How does an antibody grip a surface where opposite charges lie close together, beside exposed hydrophobic side chains and an acidic loop? That is the problem at this site on the CS1 type fimbrial major subunit from Gammaproteobacteria. Every structure and outcome here is a computed prediction, not a measurement.

Target sequence: MIKQWAIAASLGAATLMSSQVFAAREEHEFEISVNIPTLAFYVIPAETDWIHREQRLPWNPHTSTLGGLRKYFDVKHDTSAIEARLESEPYISNGNDAENIYLRVSFNGQELSHDTQPRQVVSAQDAMTGSRVRLDIEPTVPSGGYKPGNFYGNVLLVFSAAAP

Starting antibody Fv: VH: EVKLEESGGGLVQAGGSMKLSCVASGFIFKNYLMNWVRQSPEKGLEWVAEIATKSQDYATHYAESVKGRFSISRDDSRSTVYLQMNNLRAEDTGIYYCTRQDYALFLALAYWGQGTSVTVSS VL: DIVLTQSPASLAVSPGQRATISCRPSESLDDILSLLFNWFQQKPGQPPKLLIYAASNLASGVPARFTGSGSGTDFSLNIHPMEEDDIAMYFCQQRYNLRRTFGGGTKLEIK

Binder residues are marked HC (heavy chain) or LC (light chain), and unmarked residues belong to the target. Numbering is sequential along each chain.

## HC Y103H

Q: In CDR-H3, HC Y103 hydrogen-bonds to Y42, D74 and the R132 backbone, and lies against K76, G130 and S131. How would you characterise the binding outcome of HC Y103H?

A: Predicted binding is impaired, so the starting design remains the running best. Histidine keeps the Y42 and D74 bonds but loses K76 and bonds to the backbone of S131 instead of R132, probably because it is shorter.

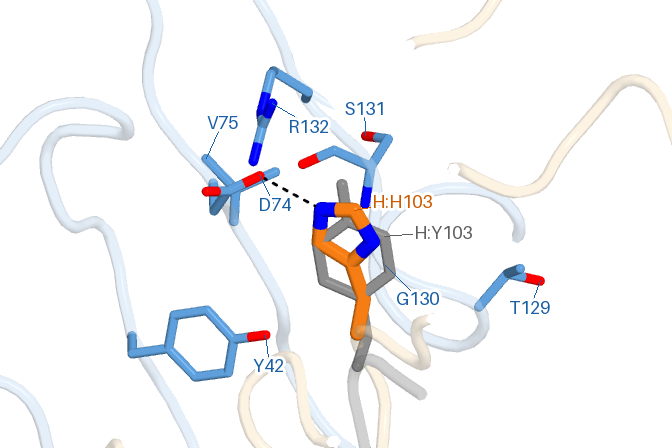
HC Y103H near Y42, D74 and R132, with the old side chain gray, the new one orange and target residues blue. In every panel, a dashed line is a polar contact in that particular model; a bond that most other predictions lack is treated as absent in the text.

## HC Y103F

Q: HC Y103F removes only the hydroxyl of that same tyrosine. How does predicted affinity change?

A: It falls, and tyrosine stays. Phenylalanine keeps much of the packing but loses the hydrogen bonds to D74 and the R132 backbone, suggesting that a ring alone is not enough.

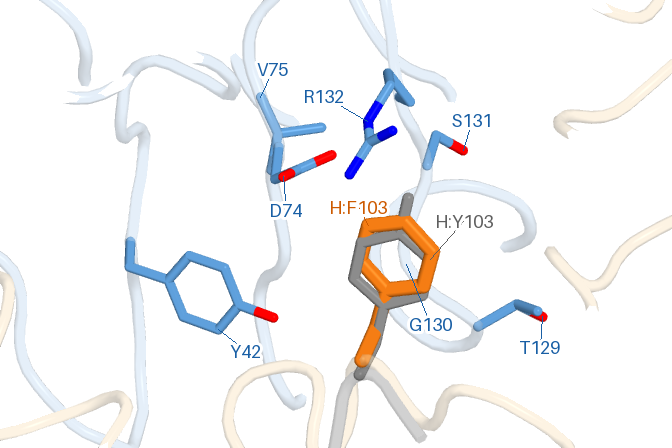
HC Y103F beside Y42, D74 and R132.

## LC I32N + L98T

Q: LC I32 in CDR-L1 rests on I44, and LC L98 in CDR-L3 on A46 and E47. Suppose LC I32N + L98T is introduced. What happens to binding?

A: It is predicted to weaken greatly, and the variant is dropped. No reliable bound arrangement emerges. Smaller polar side chains may give up hydrophobic packing, though neither mutation is tested alone.

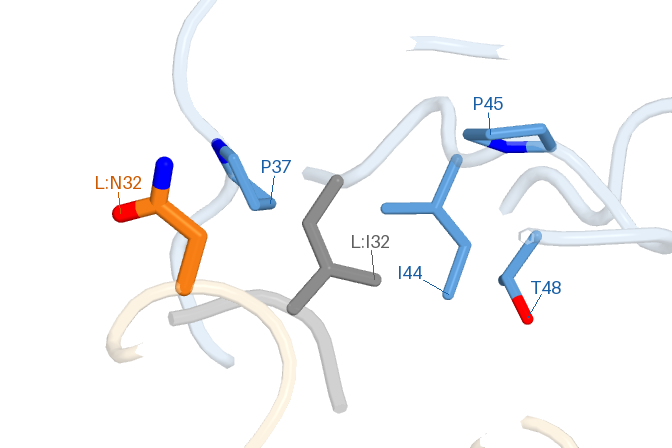
LC I32N laid onto the earlier pose, near P37, I44, P45 and T48.

## HC Q101R

Q: HC Q101 in CDR-H3 only grazes R132. Does HC Q101R undermine what the running best already does well?

A: No, predicted binding improves, making this the running best. Arginine forms a salt bridge with D74, which apparently outweighs sitting near the positive R132. Neighbours shift too: HC L33 and HC Q56 gain contacts with R132, and HC L107 with Y42, while the salt bridges from HC E50 to R132 and LC R95 to D74 disappear.

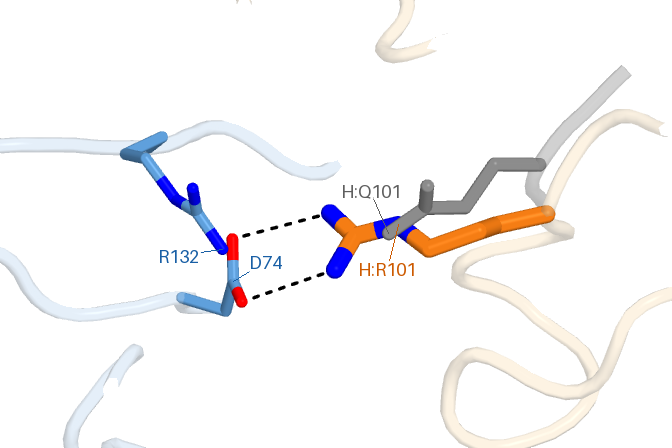
HC Q101R with D74 and R132.

## HC Y103N + F106I

Q: HC Y103 links D74 and the R132 backbone, while HC F106, also in CDR-H3, covers P37, L39, Y42 and I44. Does HC Y103N + F106I weaken or strengthen the grip?

A: It greatly weakens the modelled grip, and neither mutation is kept. Asparagine loses both links, bonding to the T129 backbone instead, and isoleucine reaches only L39 and Y42. The smaller side chains probably cannot span what the rings cover.

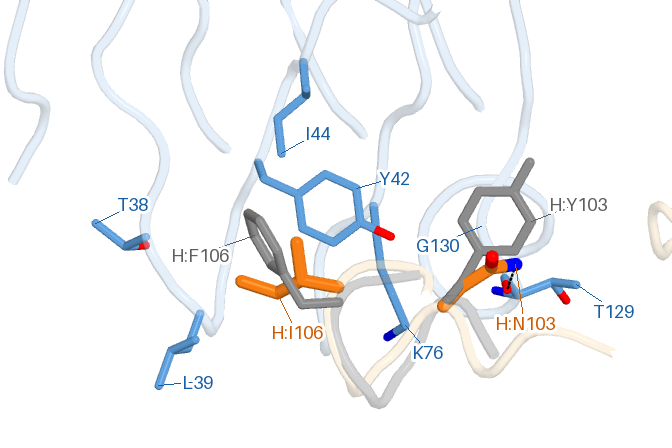
HC Y103N + F106I among L39, Y42, I44, K76 and T129.

## HC R101K + LC I32V

Q: HC R101 pairs with D74, and LC I32 now touches P37. If we swap in HC R101K + LC I32V, does the binder hold on any differently?

A: Yes, its predicted hold is far weaker, so the running best stands. Yet lysine retains the salt bridge, and valine touches both P37 and I44. HC Q56 loses its R132 hydrogen bond and HC L107 leaves Y42, but the original salt bridges return. These contacts do not readily explain so large a drop.

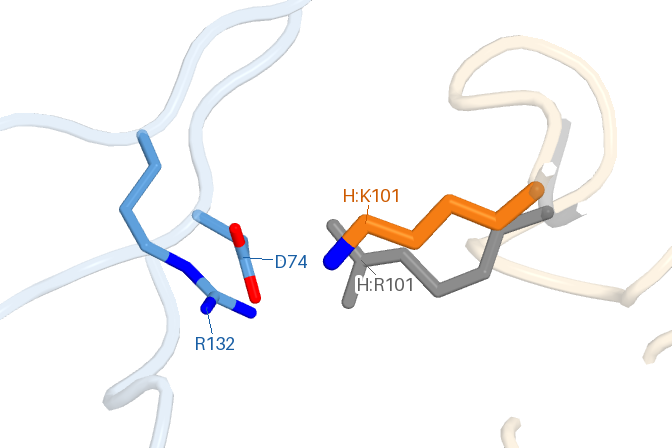
HC R101K beside D74 and R132.

## HC L107R

Q: HC L107 in CDR-H3 nestles against Y42, I44 and D74. What is the binding outcome of HC L107R?

A: Predicted binding is severely impaired, with no dependable placement on the target, so leucine stays. Despite the nearby D74, a long, charged side chain probably fits poorly against Y42 and I44.

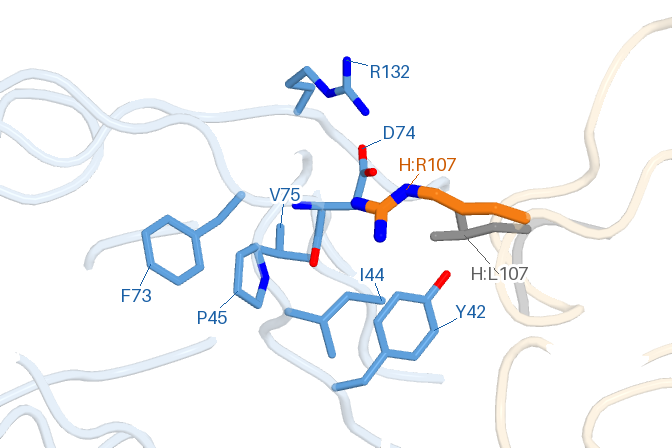
HC L107R laid onto the earlier pose, near Y42, I44, D74 and R132.

## HC Q56E + LC I32L

Q: HC Q56 in CDR-H2 touches Y72 and hydrogen-bonds to R132, while LC I32 meets P37. How does HC Q56E + LC I32L change predicted affinity?

A: It rises, and both mutations enter the running best. Glutamate keeps Y72 and forms a salt bridge with R132, while leucine settles against I44, P45 and T48. Charge pairing, better packing or both could be responsible.

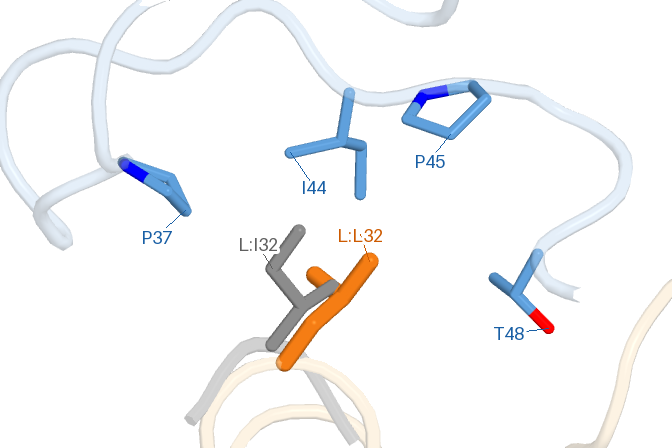
LC I32L among P37, I44, P45 and T48.

## HC S55V + LC L98Y

Q: HC S55 in CDR-H2 hydrogen-bonds through its backbone to Y72, and LC L98 touches E47. Suppose we introduce HC S55V + LC L98Y. What happens to binding?

A: It is expected to improve, and this variant becomes the running best. Valine trades the hydrogen bond for packing against Y72, and tyrosine covers A46 as well as E47. Either may help by burying more surface.

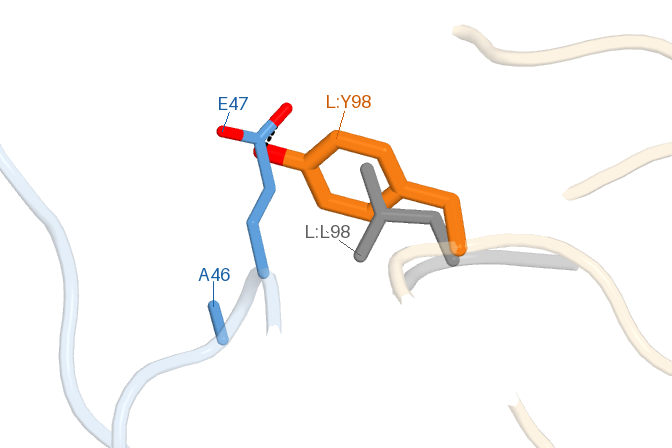
LC L98Y beside A46 and E47.

## HC E56Y

Q: HC E56 lies against Y72 and pairs with R132. Does HC E56Y undermine the running best?

A: Yes, predicted binding falls sharply, and glutamate stays. The complex cannot be modelled with confidence. Tyrosine removes the negative charge facing R132, and its bulk may also crowd a spot that accepts neutral glutamine.

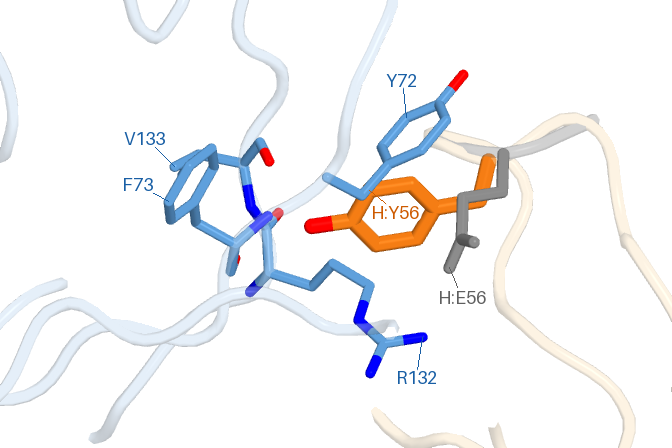
HC E56Y laid onto the earlier pose, near Y72 and R132.

## HC R101Y + Y103L

Q: HC R101 engages D74 through a salt bridge, and HC Y103 through a hydrogen bond. Does HC R101Y + Y103L weaken or strengthen the grip?

A: It weakens the predicted grip drastically and is discarded. The bound structure is uncertain, but removing both the charge and the hydroxyl that serve D74 is a plausible cause.

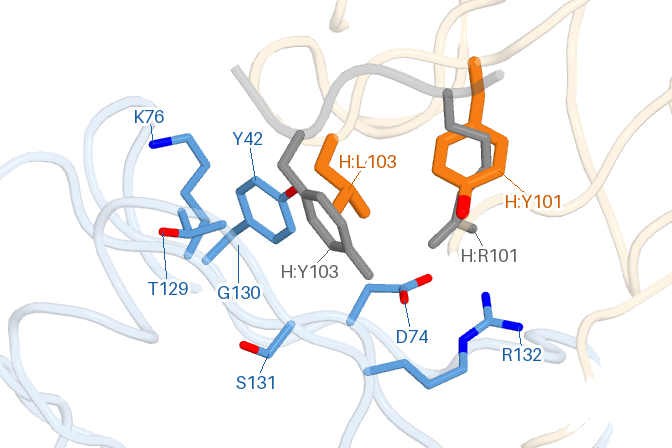
HC R101Y + Y103L with Y42, D74, K76 and R132.

## LC L36F + R95L

Q: LC L36 in CDR-L1 skims I44 and T48. LC R95 in CDR-L3 hydrogen-bonds to the A46 backbone and sits near R132. With LC L36F + R95L, does the binder hold on differently?

A: Yes, its computed hold is much weaker, and the pair is dropped. Phenylalanine meets I44, but leucine finds no lasting partner, HC L107 loses Y42 and I44, and HC Y103 loses K76. The lost bond and disturbed CDR-H3 packing may outweigh any relief of charge repulsion.

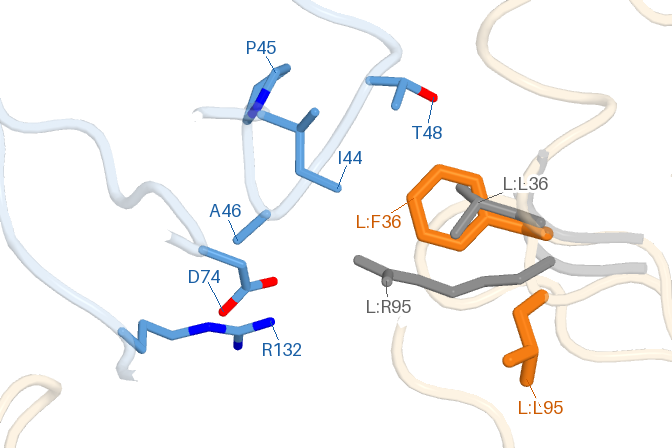
LC L36F + R95L near I44, A46, D74 and R132.

## HC L33Q + LC N97H

Q: HC L33 in CDR-H1 leans on R132, and LC N97 in CDR-L3 hydrogen-bonds to the backbones and side chains of T48 and D49. How would you characterise binding after HC L33Q + LC N97H?

A: It is predicted to be impaired, so neither mutation is kept. Glutamine scarcely reaches R132, and histidine preserves only part of the hydrogen-bond network. Either loss could account for the decline.

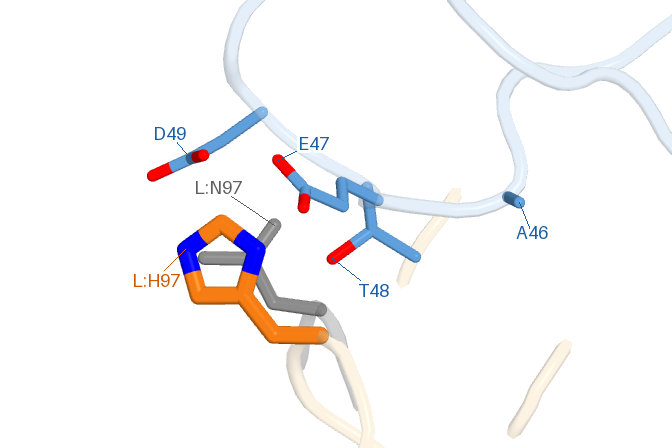
LC N97H beside E47, T48 and D49.

## LC N97S + Y98R

Q: LC N97 bonds to T48 and D49, while LC Y98 covers A46 and E47. What does LC N97S + Y98R do to predicted affinity?

A: It holds about steady, and the running best is retained. Serine keeps a backbone bond to T48 but loses the other hydrogen bonds, while arginine forms a salt bridge with E47, close to the positive R132. Gains and losses may roughly cancel.

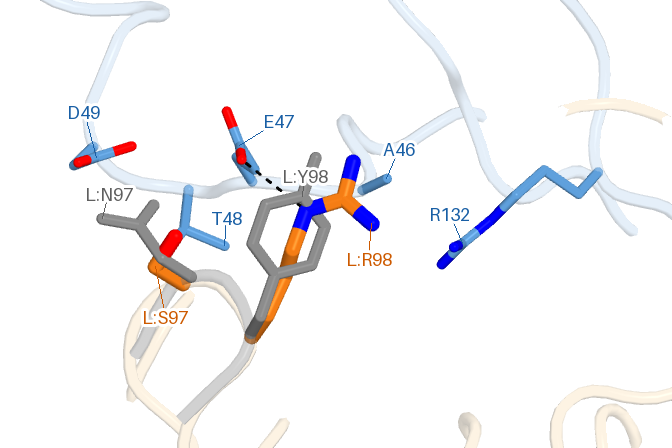
LC N97S + Y98R near E47, T48, D49 and R132.

## HC R101Q + LC R100K

Q: HC R101 pairs with D74, whereas LC R100 in CDR-L3 has no consistent target contact. Suppose HC R101Q + LC R100K is introduced. What happens to binding?

A: It is predicted to weaken greatly, leaving no trustworthy complex, and the variant is dropped. Losing the D74 salt bridge probably hurts. However, the starting design docks with HC Q101, so LC R100K or the intervening mutations may also matter.

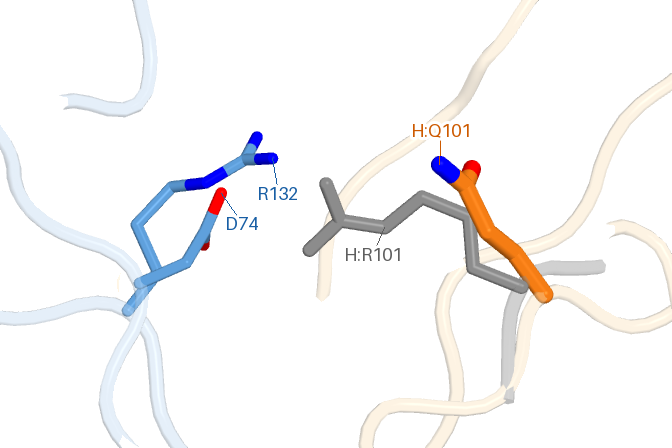
HC R101Q with D74 and R132.

## What this target wants

The overall best carries HC S55V + Q56E + Q101R and LC I32L + L98Y, and its predicted binding is far better than that of the starting design.

Final sequence: VH: EVKLEESGGGLVQAGGSMKLSCVASGFIFKNYLMNWVRQSPEKGLEWVAEIATKVEDYATHYAESVKGRFSISRDDSRSTVYLQMNNLRAEDTGIYYCTRRDYALFLALAYWGQGTSVTVSS VL: DIVLTQSPASLAVSPGQRATISCRPSESLDDLLSLLFNWFQQKPGQPPKLLIYAASNLASGVPARFTGSGSGTDFSLNIHPMEEDDIAMYFCQQRYNYRRTFGGGTKLEIK

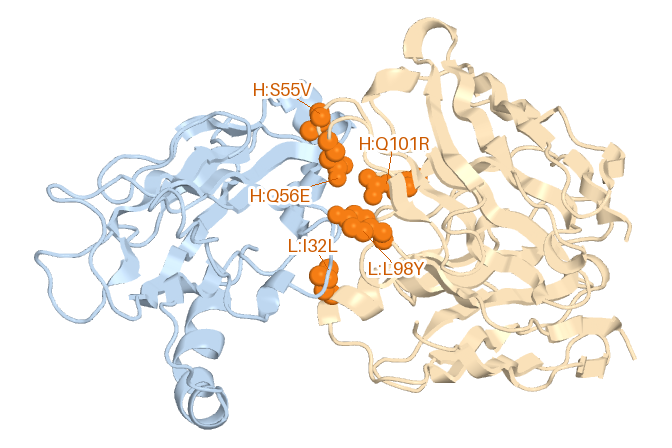
The final complex, with the target pale blue, the binder pale orange and mutated side chains as orange spheres.

The predictions favor a partner for each of the neighbouring charges: arginine at HC 101 for D74 and glutamate at HC 56 for R132. Tyrosine at HC 103 links those two target residues, apparently needing both its reach and its hydroxyl.

Around L39, Y42 and I44, they favor hydrophobic cover from HC F106, HC L107 and LC L32. HC V55 rests on Y72, while LC N97 and LC Y98 supply hydrogen bonds and packing along the acidic loop, where a serine and arginine pair does about as well. Most of these preferences come from paired mutations, so individual contributions remain uncertain.

The predictions argue against shrinking the CDR-H3 aromatics, putting polar or charged side chains on the hydrophobic patch, placing a bulky ring at HC 56, or assuming that conservative swaps are harmless.